Designing a nanobody against a YtzH-like protein

The nanobody covers a helical surface of the YtzH-like protein from Caldibacillus debilis, where methionine, leucine and tyrosine side chains lie among charged ones. All structures and binding effects here are computed, and none rests on experimental measurement.

Target sequence: MPLDHIHQMQLLKDLLEDHYSDAAGTVAEYEQIERTVKSLLADGSIDESFKAVLMDVYEYGQKGKNTNRPESHIQNHRERLAEWIGLLGQISE

Starting nanobody: QVQLQESGGGLVQAGGSLRLSCAASGSDIGEARTTWYRQAPGKQREWVATMLSDDFTIYASSVEGRFTLSRDNAKNTVYLQMNSLKPEDTAVYYCNLREGRKSYWGQGTQVTVSS

Folding the sequences together gives this model.
């Protein structure tokens, strides 16, 4: 996997860890999640199973950016956030 | 009950074009993820392209620049415009619709590209 993908996956993991620790995310944080995921998905070398996870993370960011209940958004995704963080840690280490 | 109907497949000469349709009933395609897959005989199913609910589109590198996704919410239909078709594009094309954790498949439409 190219080194720039590893850094982008680590950035994504860090953003999700911040959300897992916090009560609510900001629009700017959700926008950064979306931008990072778009960059990763544009690379054709990423495995299909990781693309599916990245698509889920993208939708998390999109819905979080547009929610009128930002604290509920994170709470409703805590198990999924933990799963995504674990998967990204396996790849980015 | 959610149902998907693919259409638009057929036989076309290399370099030609086809437009596939995936028409949904029982769901709102504008709030779902729609993915096209294809499967040639004797090969594993291959991801082709995905449209996310906010119209963000992603393509496999083998089709990028030649295939284009679009959506018509009034007709509850996603289209795959396939241009500059090659013999290696020959496959059964399947539409997959995902709403949250639920996934639905169509029956597939055959695309055959002759040299």

Numbering runs sequentially along each chain and follows no antibody scheme. Mutations are always in the binder. Initially, its CDR2 loop and framework W47 cover the target around M55 and Y58, while R33 in CDR1 and R98 in CDR3 pair with target D56. Each design is compared with the working design, the best so far.

F56→V + I58→M, both in CDR2, is predicted to impair binding. Originally F56 rests on target K38 and Y58, and I58 on target L41 and M55. The variant has no reliable pose, so its contacts cannot be read, and the starting nanobody stays.

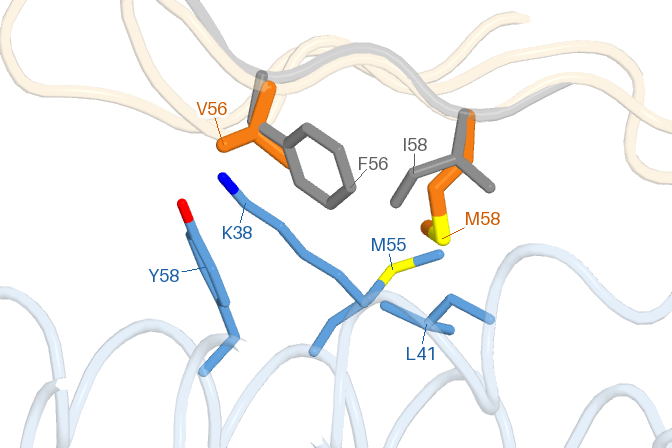
F56→V + I58→M laid onto the earlier pose near target K38, L41, M55 and Y58, with old side chains gray, new ones orange and target residues blue. Each close-up shows one of several predicted models, with close polar atoms joined by dashes; the text counts only contacts that most of the models share.

G100→D + R101→Y, in CDR3, is predicted to boost binding greatly. Where glycine made no steady contact, D100 forms a salt bridge with target K63. R101 held a positive charge near target R80; Y101 instead packs against target D56, H77, R80 and W84 and hydrogen-bonds to H77. Relieved repulsion and added packing could both contribute. This becomes the working design.

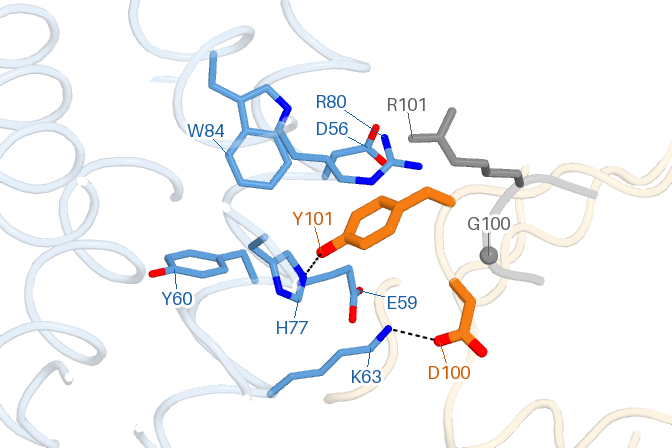
G100→D + R101→Y with target D56, K63, H77, R80 and W84.

With D54→S + Y101→E, the nanobody is predicted to bind much more weakly. In CDR2, serine loses D54's hydrogen bond to target Y58 and its packing on Y58 and Q62. E101 forms a salt bridge with target R80 but gives up the ring's other partners, and the new charge pair apparently cannot cover the combined losses.

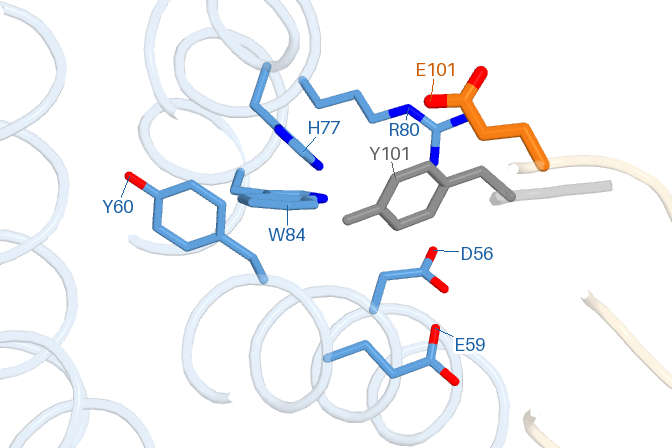
Y101→E with target D56, H77, R80 and W84.

R98→K + Y101→H is expected to hurt badly. Lysine keeps the salt bridge to target D56, whereas the smaller histidine ring touches only target R80, which suggests that lost packing is the main cost.

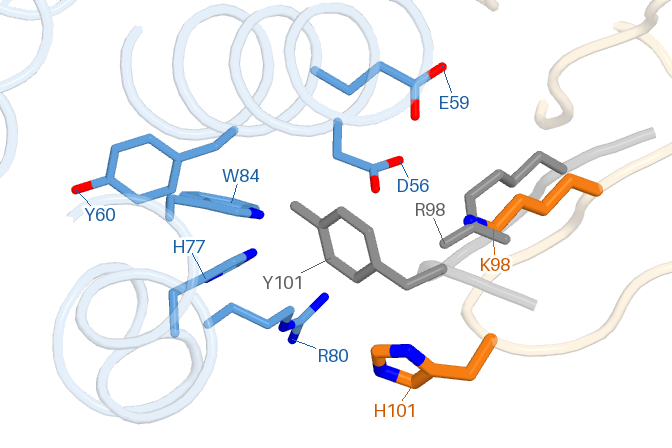
R98→K + Y101→H with target D56, H77, R80 and W84.

R98→F + D100→L is predicted to diminish binding sharply. These hydrophobic side chains cannot replace the salt bridges to target D56 and K63. Binder Y101 also loses its packing on target D56, H77 and W84, so the charges may help position the loop.

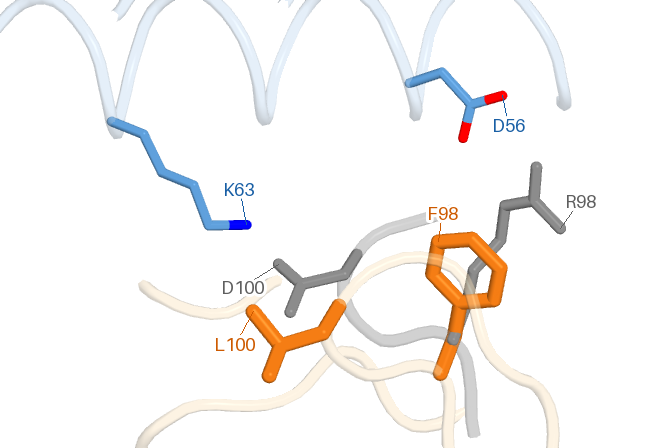
R98→F + D100→L with target D56 and K63.

R33→N + Y101→L is predicted to leave binding about the same. N33 trades the salt bridge with target D56 for a hydrogen bond to the target M55 backbone, and L101 retains packing on target D56 and R80 only. Framework Y37 and R45 gain contacts with target E48, perhaps compensating. The working design is unchanged.

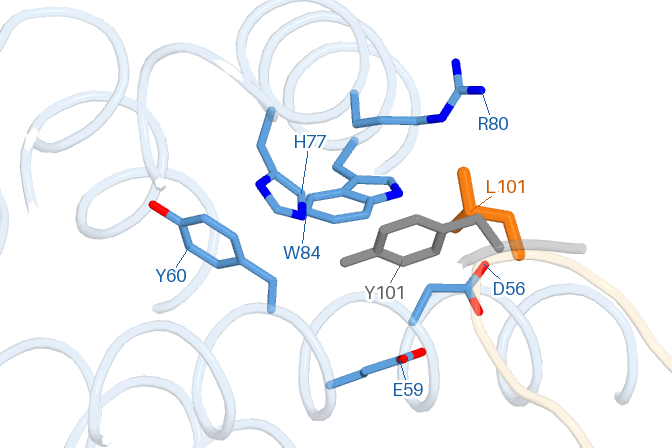
Y101→L with target D56, H77, R80 and W84.

For R33→Y + Y101→H, the prediction is greatly impaired binding. It removes both the arginine that pairs with target D56 and the tyrosine that reaches target H77 and W84, but without a dependable pose the cause is uncertain.

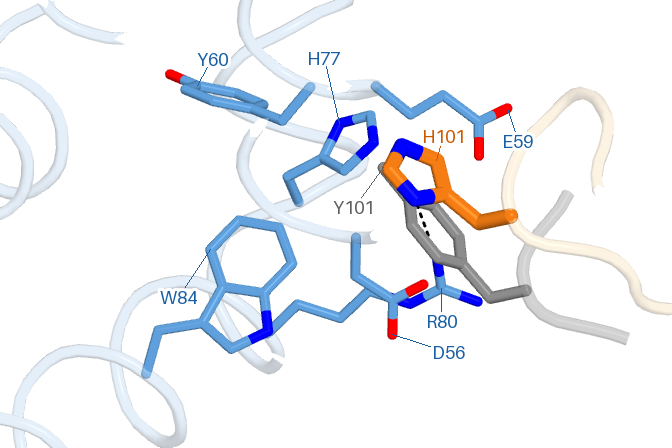
Y101→H with target D56, H77, R80 and W84.

S53→P + F56→W, in CDR2, is predicted to improve binding. Proline replaces serine's hydrogen bonds to target E59 with packing, and binder R33 gains a salt bridge to that glutamate. F56 by now packs only on target K38, while the broader tryptophan spans K38, L41 and Y58, plausibly burying more nonpolar surface. Both mutations are carried forward.

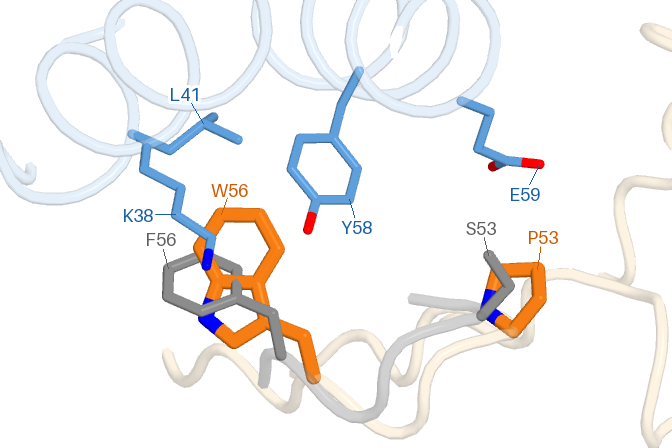
S53→P + F56→W with target K38, L41, Y58 and E59.

L52→F + S103→D is expected to help. In CDR2, leucine packed on target Y58, and phenylalanine extends this to M55 and E59. Position 103 in CDR3 has no steady contact before or after, so the ring is the likelier cause, though it is not tested alone. The working design takes both.

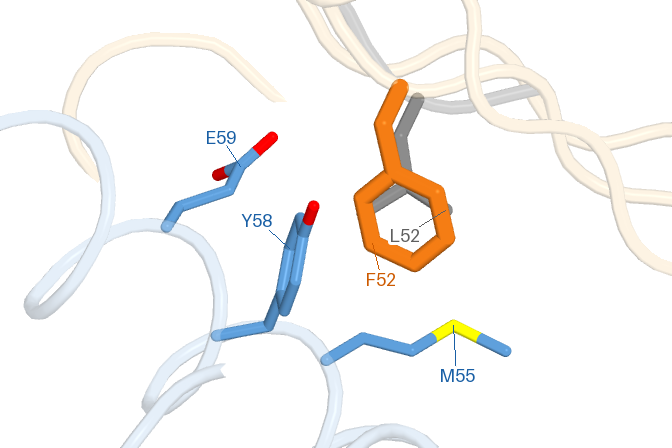
L52→F with target M55, Y58 and E59.

A design with W56→T + K102→R is predicted to bind more weakly. Small threonine keeps target Y58 but loses K38 and L41, and binder Y101 slips off target W84. Neither residue at CDR3 position 102 steadily touches the target, pointing to the missing tryptophan as the probable cost.

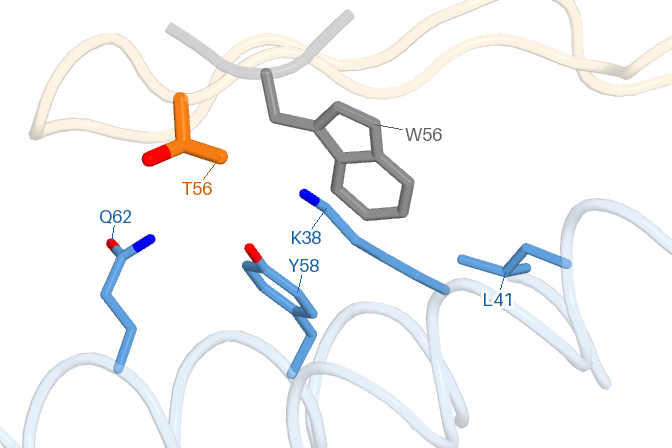
W56→T with target K38, L41 and Y58.

A32→Y + I58→M is expected to make little difference. In CDR1, tyrosine reaches target K63, which alanine did not, and methionine packs on target L41 and M55, which isoleucine now only grazes. Binder P53 loses target E59, but the contacts do not fully explain the tie. Neither mutation is kept.

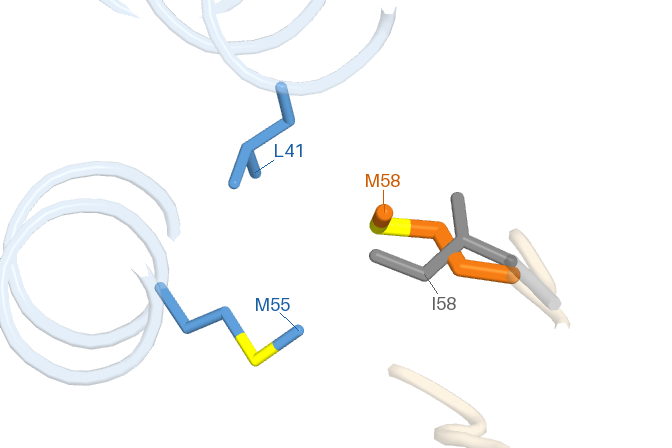
I58→M with target L41 and M55.

D54→E + W56→T is predicted to diminish binding. The longer glutamate escapes the like charge of target E34 and hydrogen-bonds to target N66, but abandons Y58. Threonine again misses target K38 and L41, so lost contact probably outweighs the new bond.

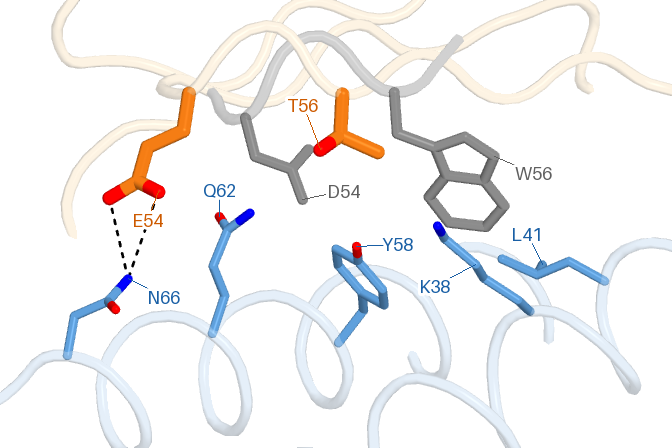
D54→E + W56→T with target K38, L41, Y58, Q62 and N66.

W56→Y + Y101→K is expected to hurt severely. Y56 holds target K38 and Y58 but falls short of L41. K101 packs only on target R80 and puts a positive charge back beside it, likely recreating the starting repulsion.

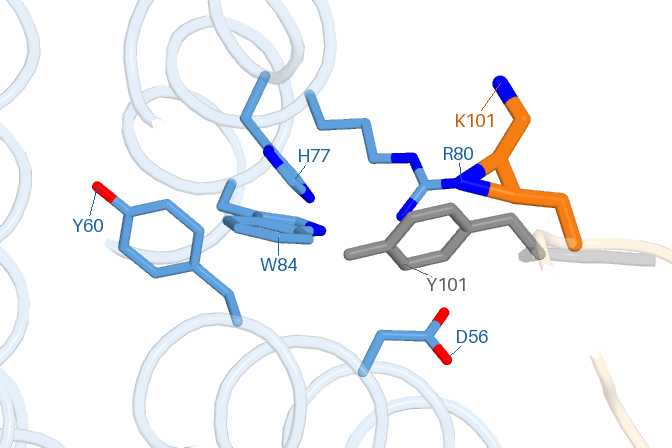
Y101→K with target D56, H77, R80 and W84.

R98→K + D100→E is predicted to impair binding, although both charges are preserved. K98 still pairs with target D56. D100 now only brushes target K63, and E100 is similarly loose against K63 and R80. The contacts offer no clear explanation.

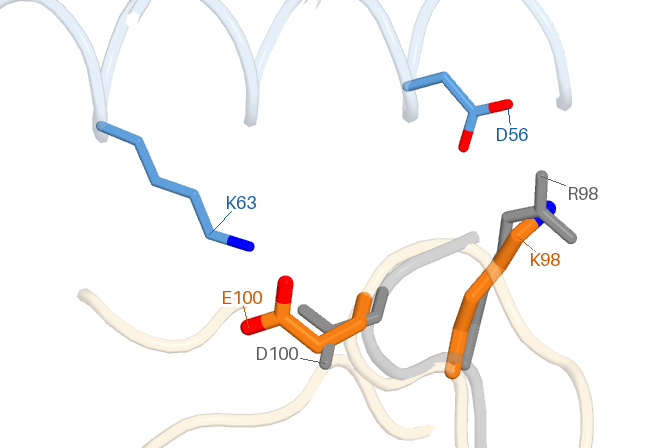
R98→K + D100→E with target D56 and K63.

With T50→Y + Y101→D, binding is predicted to diminish steeply. In CDR2, Y50 packs on target M55 as threonine did, while binder R33 loses that contact. Short, charged D101 leaves all the tyrosine's partners and merely skims target K63, a likely source of the loss.

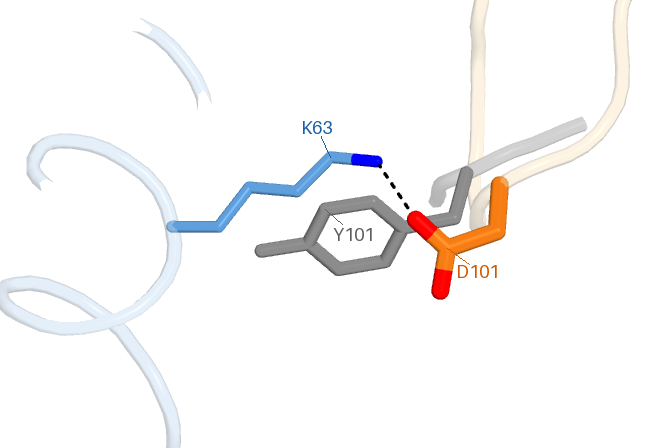
Y101→D near target K63, with the old binder laid onto the new pose.

F52→Y + P53→M is predicted to bind far more weakly. Y52 hydrogen-bonds to the target M55 backbone but leaves E59, while M53 extends from target E59 to Q62 and K63. Binder R33 and D54 lose packing on target E59 and Y58, respectively. The added hydroxyl or the loss of rigid proline may unsettle the loop.

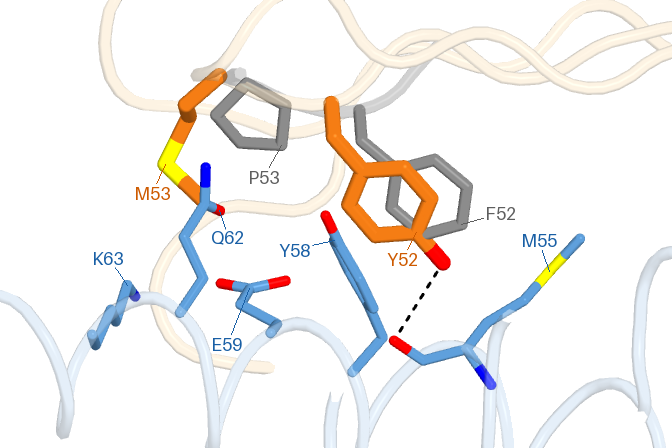
F52→Y + P53→M with target M55, Y58, E59, Q62 and K63.

T50→R + F52→Y is expected to hurt greatly. Both original residues pack on target M55, where extra bulk and polarity may fit poorly, but no trustworthy pose is available to check this.

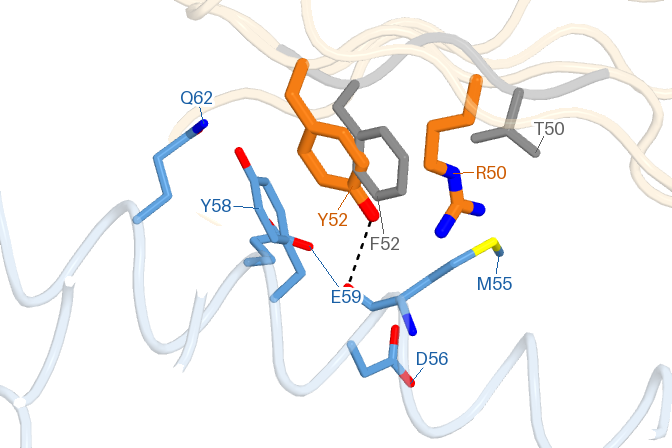
T50→R + F52→Y with target M55, D56, Y58, E59 and Q62.

The best design overall carries L52→F + S53→P + F56→W + G100→D + R101→Y + S103→D. Its modelled interface is confident, and it is predicted to bind far more tightly than the start.

Final nanobody: QVQLQESGGGLVQAGGSLRLSCAASGSDIGEARTTWYRQAPGKQREWVATMFPDDWTIYASSVEGRFTLSRDNAKNTVYLQMNSLKPEDTAVYYCNLREDYKDYWGQGTQVTVSS

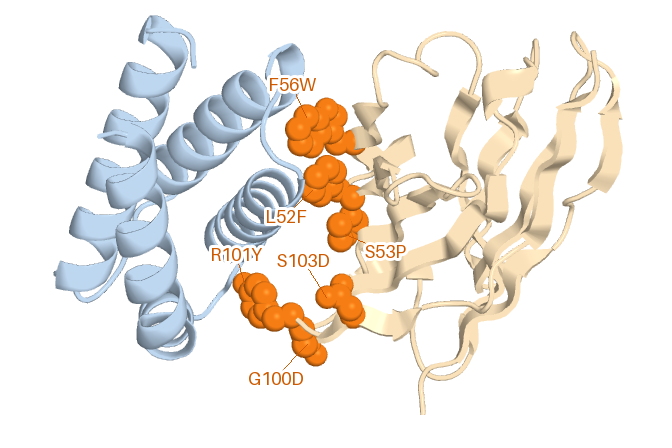
The final complex, with the target pale blue, the binder pale orange and side chains that differ from the start as orange spheres.

Because mutations come in pairs, single-position preferences are inferences. The predictions favor nonpolar cover for target L41, M55 and Y58, supplied by binder W47, F52 and W56, with compact T50 and P53 alongside and D54 hydrogen-bonding to Y58. They favor binder arginines at 33 and 98 facing target D56, with R33 also reaching E59. Binder D100 accompanies a large gain, though its salt bridge does not persist.

Beside target H77, R80 and W84, the predictions favor tyrosine at binder position 101; leucine breaks even in one pairing, while designs with histidine or a charged residue fare much worse. They also argue against small side chains at binder 56, bulky ones at 50, tyrosine at 52, and hydrophobic replacements for the charges at 98 and 100.